# A nanobody against a zinc finger CGNR domain-containing protein

A phenylalanine followed by three prolines marks one loop of our target, a zinc finger CGNR domain-containing protein from Mycobacteriaceae. Beside this loop lie strands that mix tryptophans with charged residues.

The target sequence: MSPTSTSSHSSEPLPILLANTVSIARGRVEDALADPSKVNGWVGTTGEQFALFPPPSSTEHIDESDAVRLVSLRDAVRRLAAEKTRDPRTLGQSPVTDVATATSILNASAALGSVWPELQWHGPEAFRRDVWADGTYVDALTTIIARQTMELMTSPQWDRLRPCLAPGCAYFFVKDHLRRQWCAAACGNRARVARHAQRHSTD

The starting binder, a nanobody of 117 residues: QVQLQESGGGLVQPGGSLRLSCAASGSSISINLMGWYRQAPGKQRELVAAIFISGSTYYADSVKGRFTISRDNAKNTVYLQMNSLKPEDTAVYYCTAVSKEERRQYWGQGTQVTVSS

Backbone model:
Amino acid sequence: MSPTSTSSHSSEPLPILLANTVSIARGRVEDALADPSKVNGWVGTTGEQFALFPPPSSTEHIDESDAVRLVSLRDAVRRLAAEKTRDPRTLGQSPVTDVATATSILNASAALGSVWPELQWHGPEAFRRDVWADGTYVDALTTIIARQTMELMTSPQWDRLRPCLAPGCAYFFVKDHLRRQWCAAACGNRARVARHAQRHSTD
Amino acid sequence: QVQLQESGGGLVQPGGSLRLSCAASGSSISINLMGWYRQAPGKQRELVAAIFISGSTYYADSVKGRFTISRDNAKNTVYLQMNSLKPEDTAVYYCTAVSKEERRQYWGQGTQVTVSS
């Protein structure tokens, strides 16, 4: 049987995937983390990309405080991304109004859980996992993402961060290629269509 | 310096029950997570069940509804009640414990569980 056809090769770092839980649909801001149920869905899908030990229980319920902490981190990441890129977009802006507050949220998130890396050696192969030993799965995940955000922000990749300026996009992306202008092909298509329409709307 | 001592393994008929115990001793360090792995011949070790000091639990899908993990925090002891045992449950069961203070995972020596008629 062939492997799943689900696109699982996103090139964006996890902090940017978290930032991109804010989107625009038909002129309205959409939030993939709008309530604890949606947070649970995102965490479940995103958790498949980690080797967390122990894994989340299928019966675990996400309480509101865990969801709020993850959303606060997302909003801080979006605020700092907007600062770094001088983001000109007006829809989808983070509710965090200043860099100092966003930085404080990031630092608190990185200190939130007791999480550490572990290397497992199995013959010629090595696997990494993240171990968490108290608190909740969601707080462990929030901690990991916050620390990865700090790694991103202190790496050369941070200088390649761009807002996607296609009409109706709220996403950020890291340029992995000098010619990349959009977070996705669909955004490039919308930009080309909009440019064409603009040229023909003036006589 | 945490040492784990397992007990309760043995031979049981299909449909039967066993209760495994594992006591952690040595250091006064708090044990945040305790659990059980199993390894059948020729197979990799798999996590069966785990329990946090808070009481939160994890179960592998293959044992849900049949196995129950519990712990006595005062005794640093974890228990695995195994009901409705199947031949597929035959394995060496290893106790494990995680200390966040030491950032270490400890292992027991294993106890054999055999489900056979």

Numbering runs sequentially along each chain and follows no antibody scheme. At the start, the binder's framework and its CDR1 and CDR2 loops meet target Phe53, Pro54 and Pro55, while CDR3 reaches target Trp116 and Asp134. All structures and binding effects here come from computation, not experiment. Each variant is built on the running best and compared with it.

## CDR1 and its surroundings

With asparagine 32 to glutamine in CDR1, predicted binding is far weaker than for the starting design. Binder Asn32 rests against target Ala133, whereas the variant has no reliable binding pose. The amide is preserved, so the extra methylene may be more than this spot accommodates.

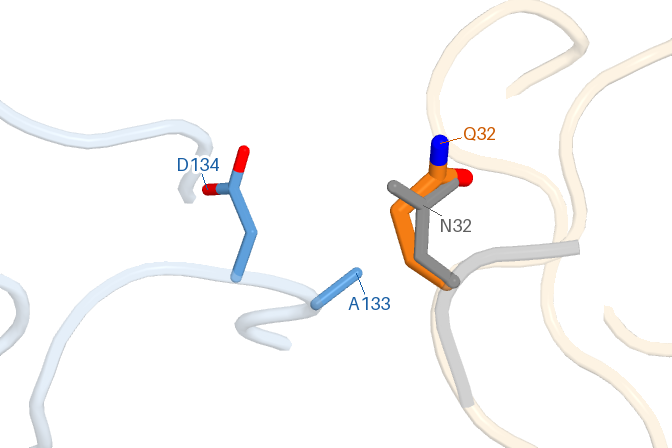
Asparagine 32 to glutamine, laid onto the earlier pose, with the old side chain gray, the new one orange, and target Ala133 and Asp134 blue. Only one of the repeated predictions is pictured each time, with dashes for its possible hydrogen bonds; the discussion ignores those that don't recur across predictions.

The complex bearing threonine 57 to leucine in CDR2 is predicted to be much looser. Binder Thr57 only grazes target Ser57, yet the variant cannot be placed with confidence. So faint a contact does not explain the loss.

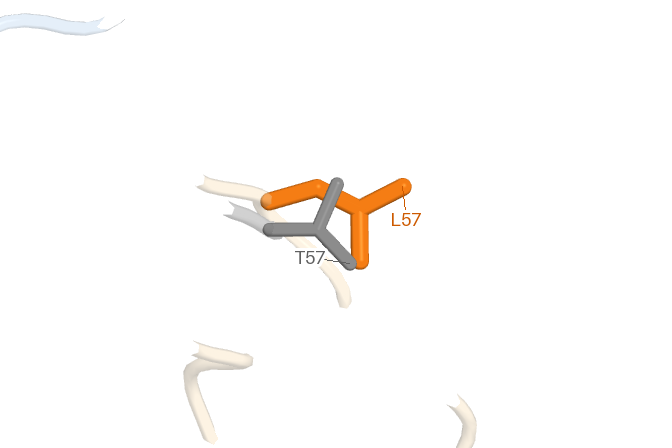
Threonine 57 to leucine, with no target residue near enough to draw.

With leucine 33 to threonine in CDR1, modelled binding improves, and this variant becomes the running best. The leucine touches target Pro54; the threonine touches Phe53 as well. The pose shifts, giving binder Asn32 a hydrogen bond to the target's Ala133 backbone and costing binder Lys64 its bond to target Ser58. A side chain that branches at its beta carbon, close to the backbone, may fit this loop better.

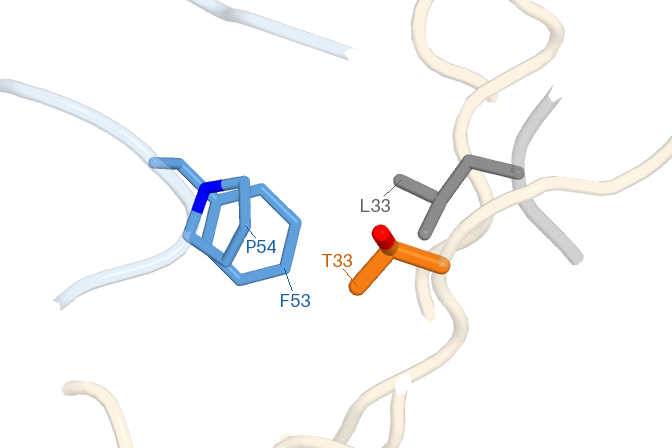
Leucine 33 to threonine beside target Phe53 and Pro54.

With serine 30 to isoleucine and threonine 33 to proline in CDR1, plus glutamine 105 to leucine in CDR3, the binder is expected to hold the target far less firmly. Binder Ser30 has no lasting contact, but Gln105 lies against target Phe53, Glu118 and Val131. No dependable pose survives. Proline may distort CDR1, or leucine may sit poorly beside the glutamate; we cannot separate the effects.

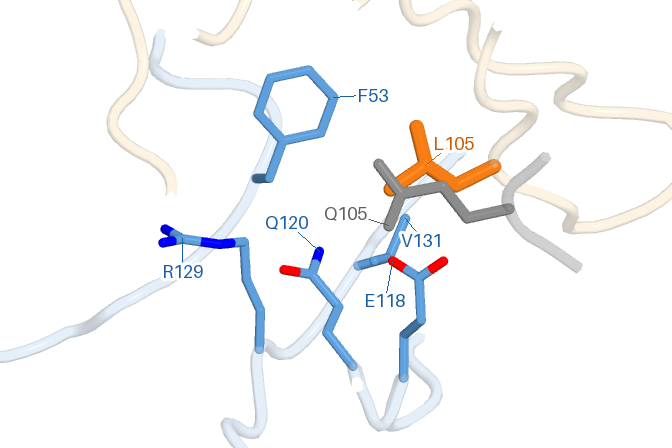
Glutamine 105 to leucine among target Phe53, Glu118, Gln120, Arg129 and Val131.

## CDR2, CDR3 and the target's aromatic rings

With phenylalanine 52 to arginine in CDR2, computed binding is stronger than for the running best. Arginine keeps the contacts with target Pro54 and Trp132, gives up Ser57, and adds a salt bridge to Glu60 and a hydrogen bond to the Gly135 backbone. Its aliphatic stem can pack while its charged tip finds polar partners, which plausibly outweighs hydrogen bonds lost at binder Asn32 and Thr57. Arg52 is carried forward with Thr33.

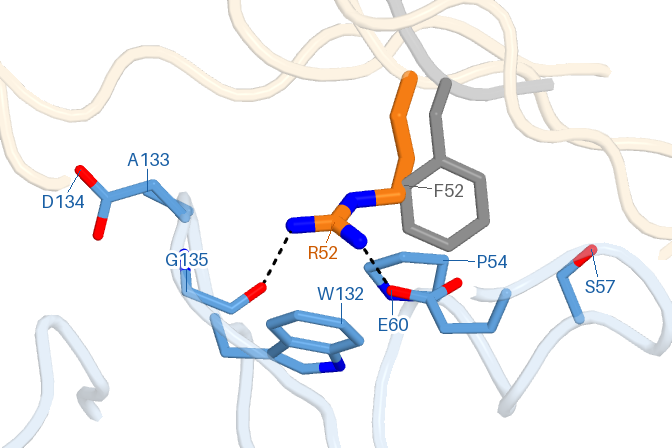
Phenylalanine 52 to arginine, with target residues including Pro54, Glu60, Trp132 and Gly135.

The complex bearing arginine 52 to leucine, together with valine 98 to alanine and arginine 103 to glutamine in CDR3, is modelled as far looser. In the running best, binder Val98 nestles among target Phe53, Trp116, Val131 and Ala133, while binder Arg103 lies on target Trp116 and hydrogen bonds to the Val115 backbone. The variant finds no convincing pose. Every replacement is shorter and both arginine charges vanish, so packing and polar bonding may suffer together.

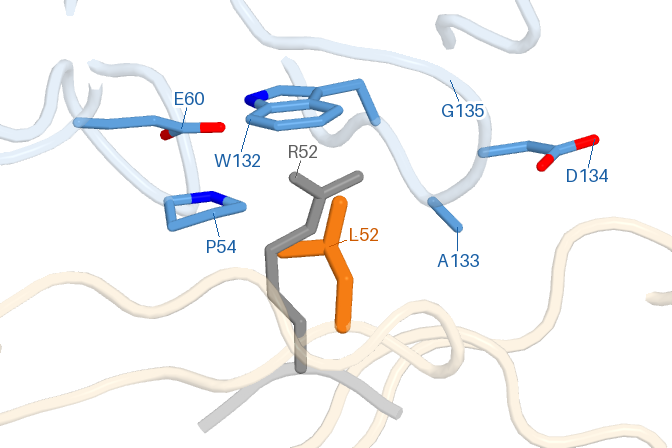
Arginine 52 to leucine, with target residues including Pro54, Glu60 and Trp132.

With alanine 50 to methionine and tyrosine 58 to phenylalanine in CDR2, plus arginine 103 to methionine, predicted binding weakens sharply. Beforehand, binder Ala50 touches target Phe53 and binder Tyr58 touches target Pro55; afterwards the pose is uncertain. Methionine could crowd the ring from position 50, and at 103 it lacks arginine's hydrogen-bonding tip, but no single mutation can be blamed.

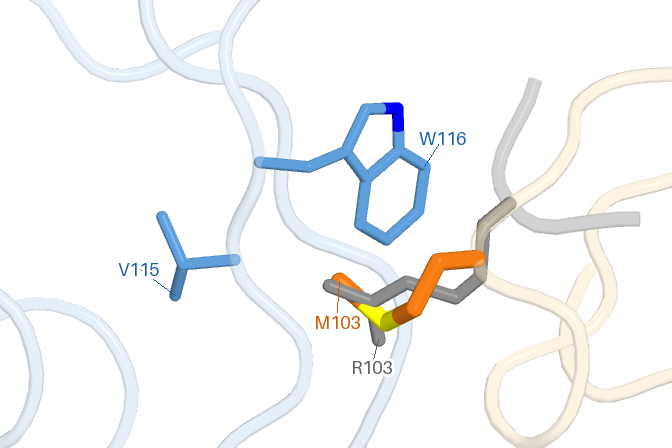
Arginine 103 to methionine beside target Val115 and Trp116.

With serine 56 to threonine in CDR2, valine 98 to alanine and arginine 103 to glycine, the binder is predicted to grip the target much less firmly. Binder Ser56 merely brushes target Ser57 and Glu60, whereas the CDR3 mutations cut back side chains that cover target Trp116. No trustworthy pose remains. Uncovering that ring is a reasonable suspect, though the variant does not isolate it.

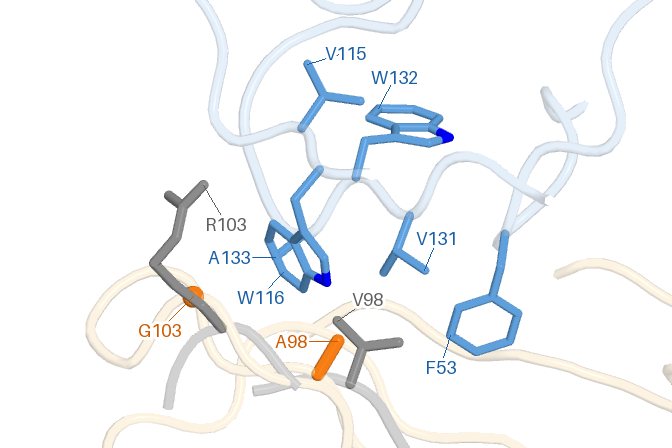
Valine 98 to alanine and arginine 103 to glycine, with target residues including Phe53, Trp116 and Val131.

With threonine 96 to histidine at the base of CDR3, modelled binding is far weaker than for the running best. Binder Thr96 sits against target Phe53, and the histidine variant has no well-defined pose. An imidazole ring is probably too bulky for the space that threonine fills.

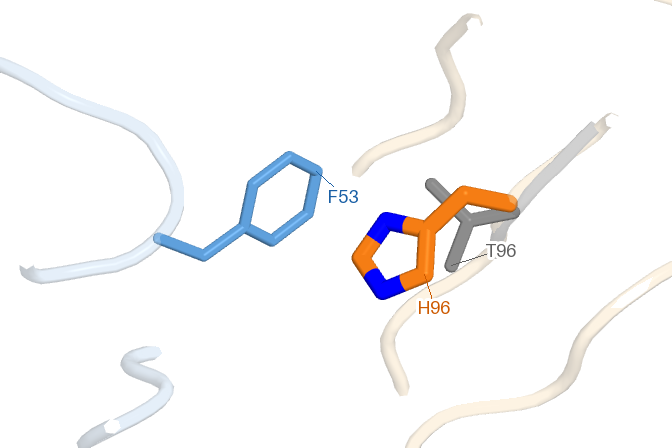
Threonine 96 to histidine, laid onto the earlier pose beside target Phe53.

The complex bearing threonine 33 to phenylalanine, arginine 52 to phenylalanine and, in CDR3, lysine 100 to arginine is expected to be much looser. Binder Lys100 forms a salt bridge with target Asp134, and without a reliable new pose we cannot tell whether arginine keeps it. The mutation at 52 reverses an earlier gain, and a ring at 33 may crowd target Phe53 and Pro54, but their shares are unknown.

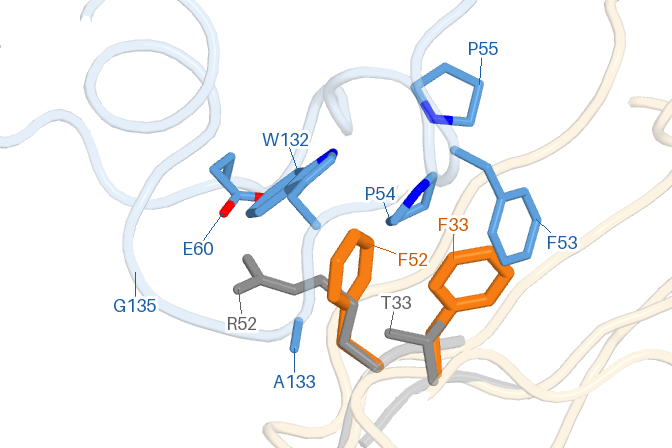
Arginine 52 to phenylalanine and threonine 33 to phenylalanine, laid onto the earlier pose near target Phe53, Pro54, Glu60 and Trp132.

## The proline-rich loop and the nearby glutamates

With tyrosine 58 to arginine, computed binding weakens greatly. The tyrosine leans on target Pro55; arginine touches Pro55, Pro56 and Ser57, hydrogen bonds to the Pro55 backbone and forms a salt bridge with Glu60. These richer contacts do not explain the result. Perhaps a flat ring against proline is worth more than polar bonds made by a flexible side chain that must shed water to form them.

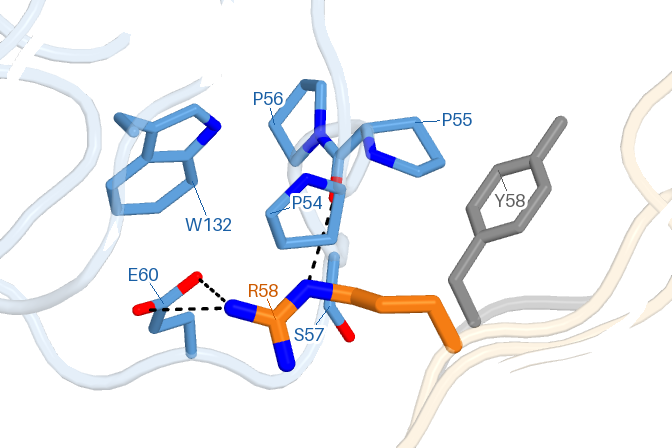
Tyrosine 58 to arginine, with target residues including Pro55, Pro56, Ser57 and Glu60.

With arginine 104 to glutamate in CDR3, the binder is predicted to hold the target less firmly. Arginine lightly touches target Trp116 and Glu118, while glutamate keeps only the faint contact with Trp116. Repulsion from Glu118 is a plausible cause, since charges act without close packing.

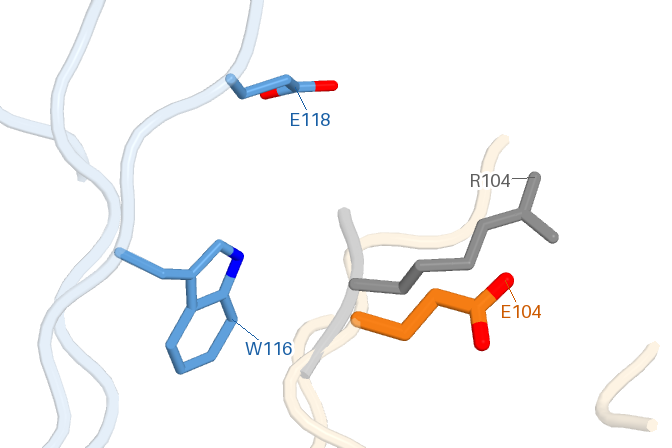
Arginine 104 to glutamate near target Trp116 and Glu118.

With threonine 33 to isoleucine, predicted binding is about the same as for the running best. Isoleucine, also beta-branched, keeps target Phe53 and Pro54 and adds Ala133, suggesting that threonine's hydroxyl is dispensable. Meanwhile binder Arg52 trades its bonds to target Glu60 and Gly135 for hydrogen bonds to the Trp132 and Ala133 backbone. Gains and losses may cancel, and the running best retains Thr33.

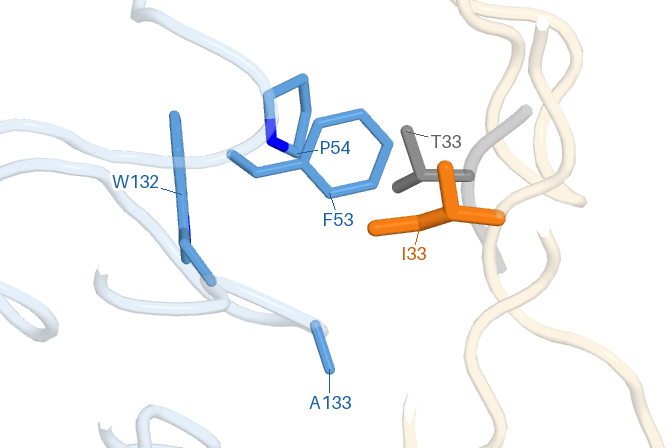
Threonine 33 to isoleucine among target Phe53, Pro54, Trp132 and Ala133.

The complex bearing threonine 33 to valine, serine 54 to arginine in CDR2 and glutamine 105 to arginine is predicted to be tighter. Binder Val33 reaches the same target residues as isoleucine, and binder position 54 has no steady contact before or after. Where Gln105 makes a backbone hydrogen bond to target Glu118, Arg105 forms a salt bridge with it and also lies against target Phe53.

In the binder's framework, Tyr37 gains a hydrogen bond to target Gln120, and binder Gln39 and Arg45 gain bonds to target His122, although Arg52 loses its links to target Glu60 and Gly135. The new salt bridge is an attractive explanation, but the credit belongs to the three mutations together. All are carried forward.

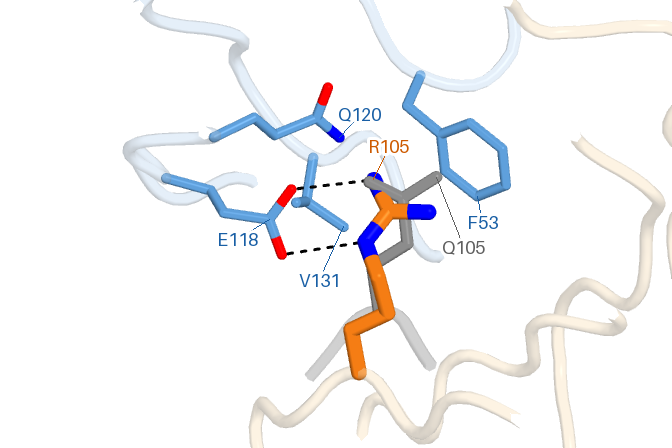
Glutamine 105 to arginine among target Phe53, Glu118, Gln120 and Val131.

With tyrosine 58 to phenylalanine alone, modelled binding holds steady. Either ring rests on target Pro55. Set beside the arginine variant, this suggests that the ring matters and the hydroxyl adds little. The running best keeps Tyr58.

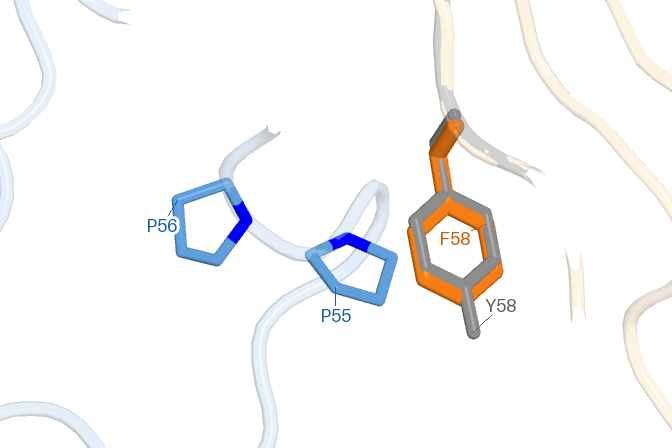
Tyrosine 58 to phenylalanine beside target Pro55 and Pro56.

## The interface as a whole

The best design overall carries Val33, Arg52, Arg54 and Arg105. It is predicted to bind far better than the starting design, with moderate confidence in the modelled interface.

Its sequence: QVQLQESGGGLVQPGGSLRLSCAASGSSISINVMGWYRQAPGKQRELVAAIRIRGSTYYADSVKGRFTISRDNAKNTVYLQMNSLKPEDTAVYYCTAVSKEERRRYWGQGTQVTVSS

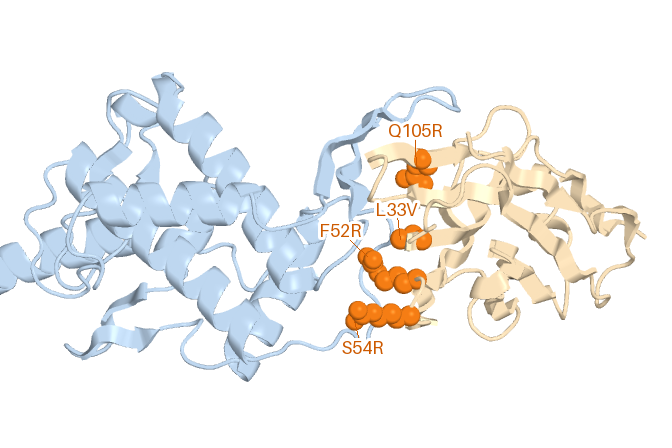
The whole final complex, with the target pale blue, the binder pale orange, and side chains that differ from the start as orange spheres.

The predictions favor a binder that closely surrounds target Phe53, here through Val33, Tyr37, Leu47, Thr96, Val98 and Arg105. They prefer a beta-branched residue at binder position 33, threonine over histidine at 96, and an aromatic ring at 58 against target Pro55. At binder position 52 they favor arginine, which packs against target Pro54 and Trp132 while its polar partners vary.

In CDR3, the favored design sets Lys100 against target Asp134 and Arg105 against target Glu118, and covers target Trp116 with binder Val98 and Arg103, although none of these positions is tested alone. Framework contacts around target Gln120 and His122 extend the interface.

The predictions argue against bulk near target Phe53, trimming the side chains over target Trp116, and negative charge at binder position 104. They also disfavor glutamine at binder position 32, leucine at 57, and trading the ring at 58 for arginine, even though that trade adds contacts.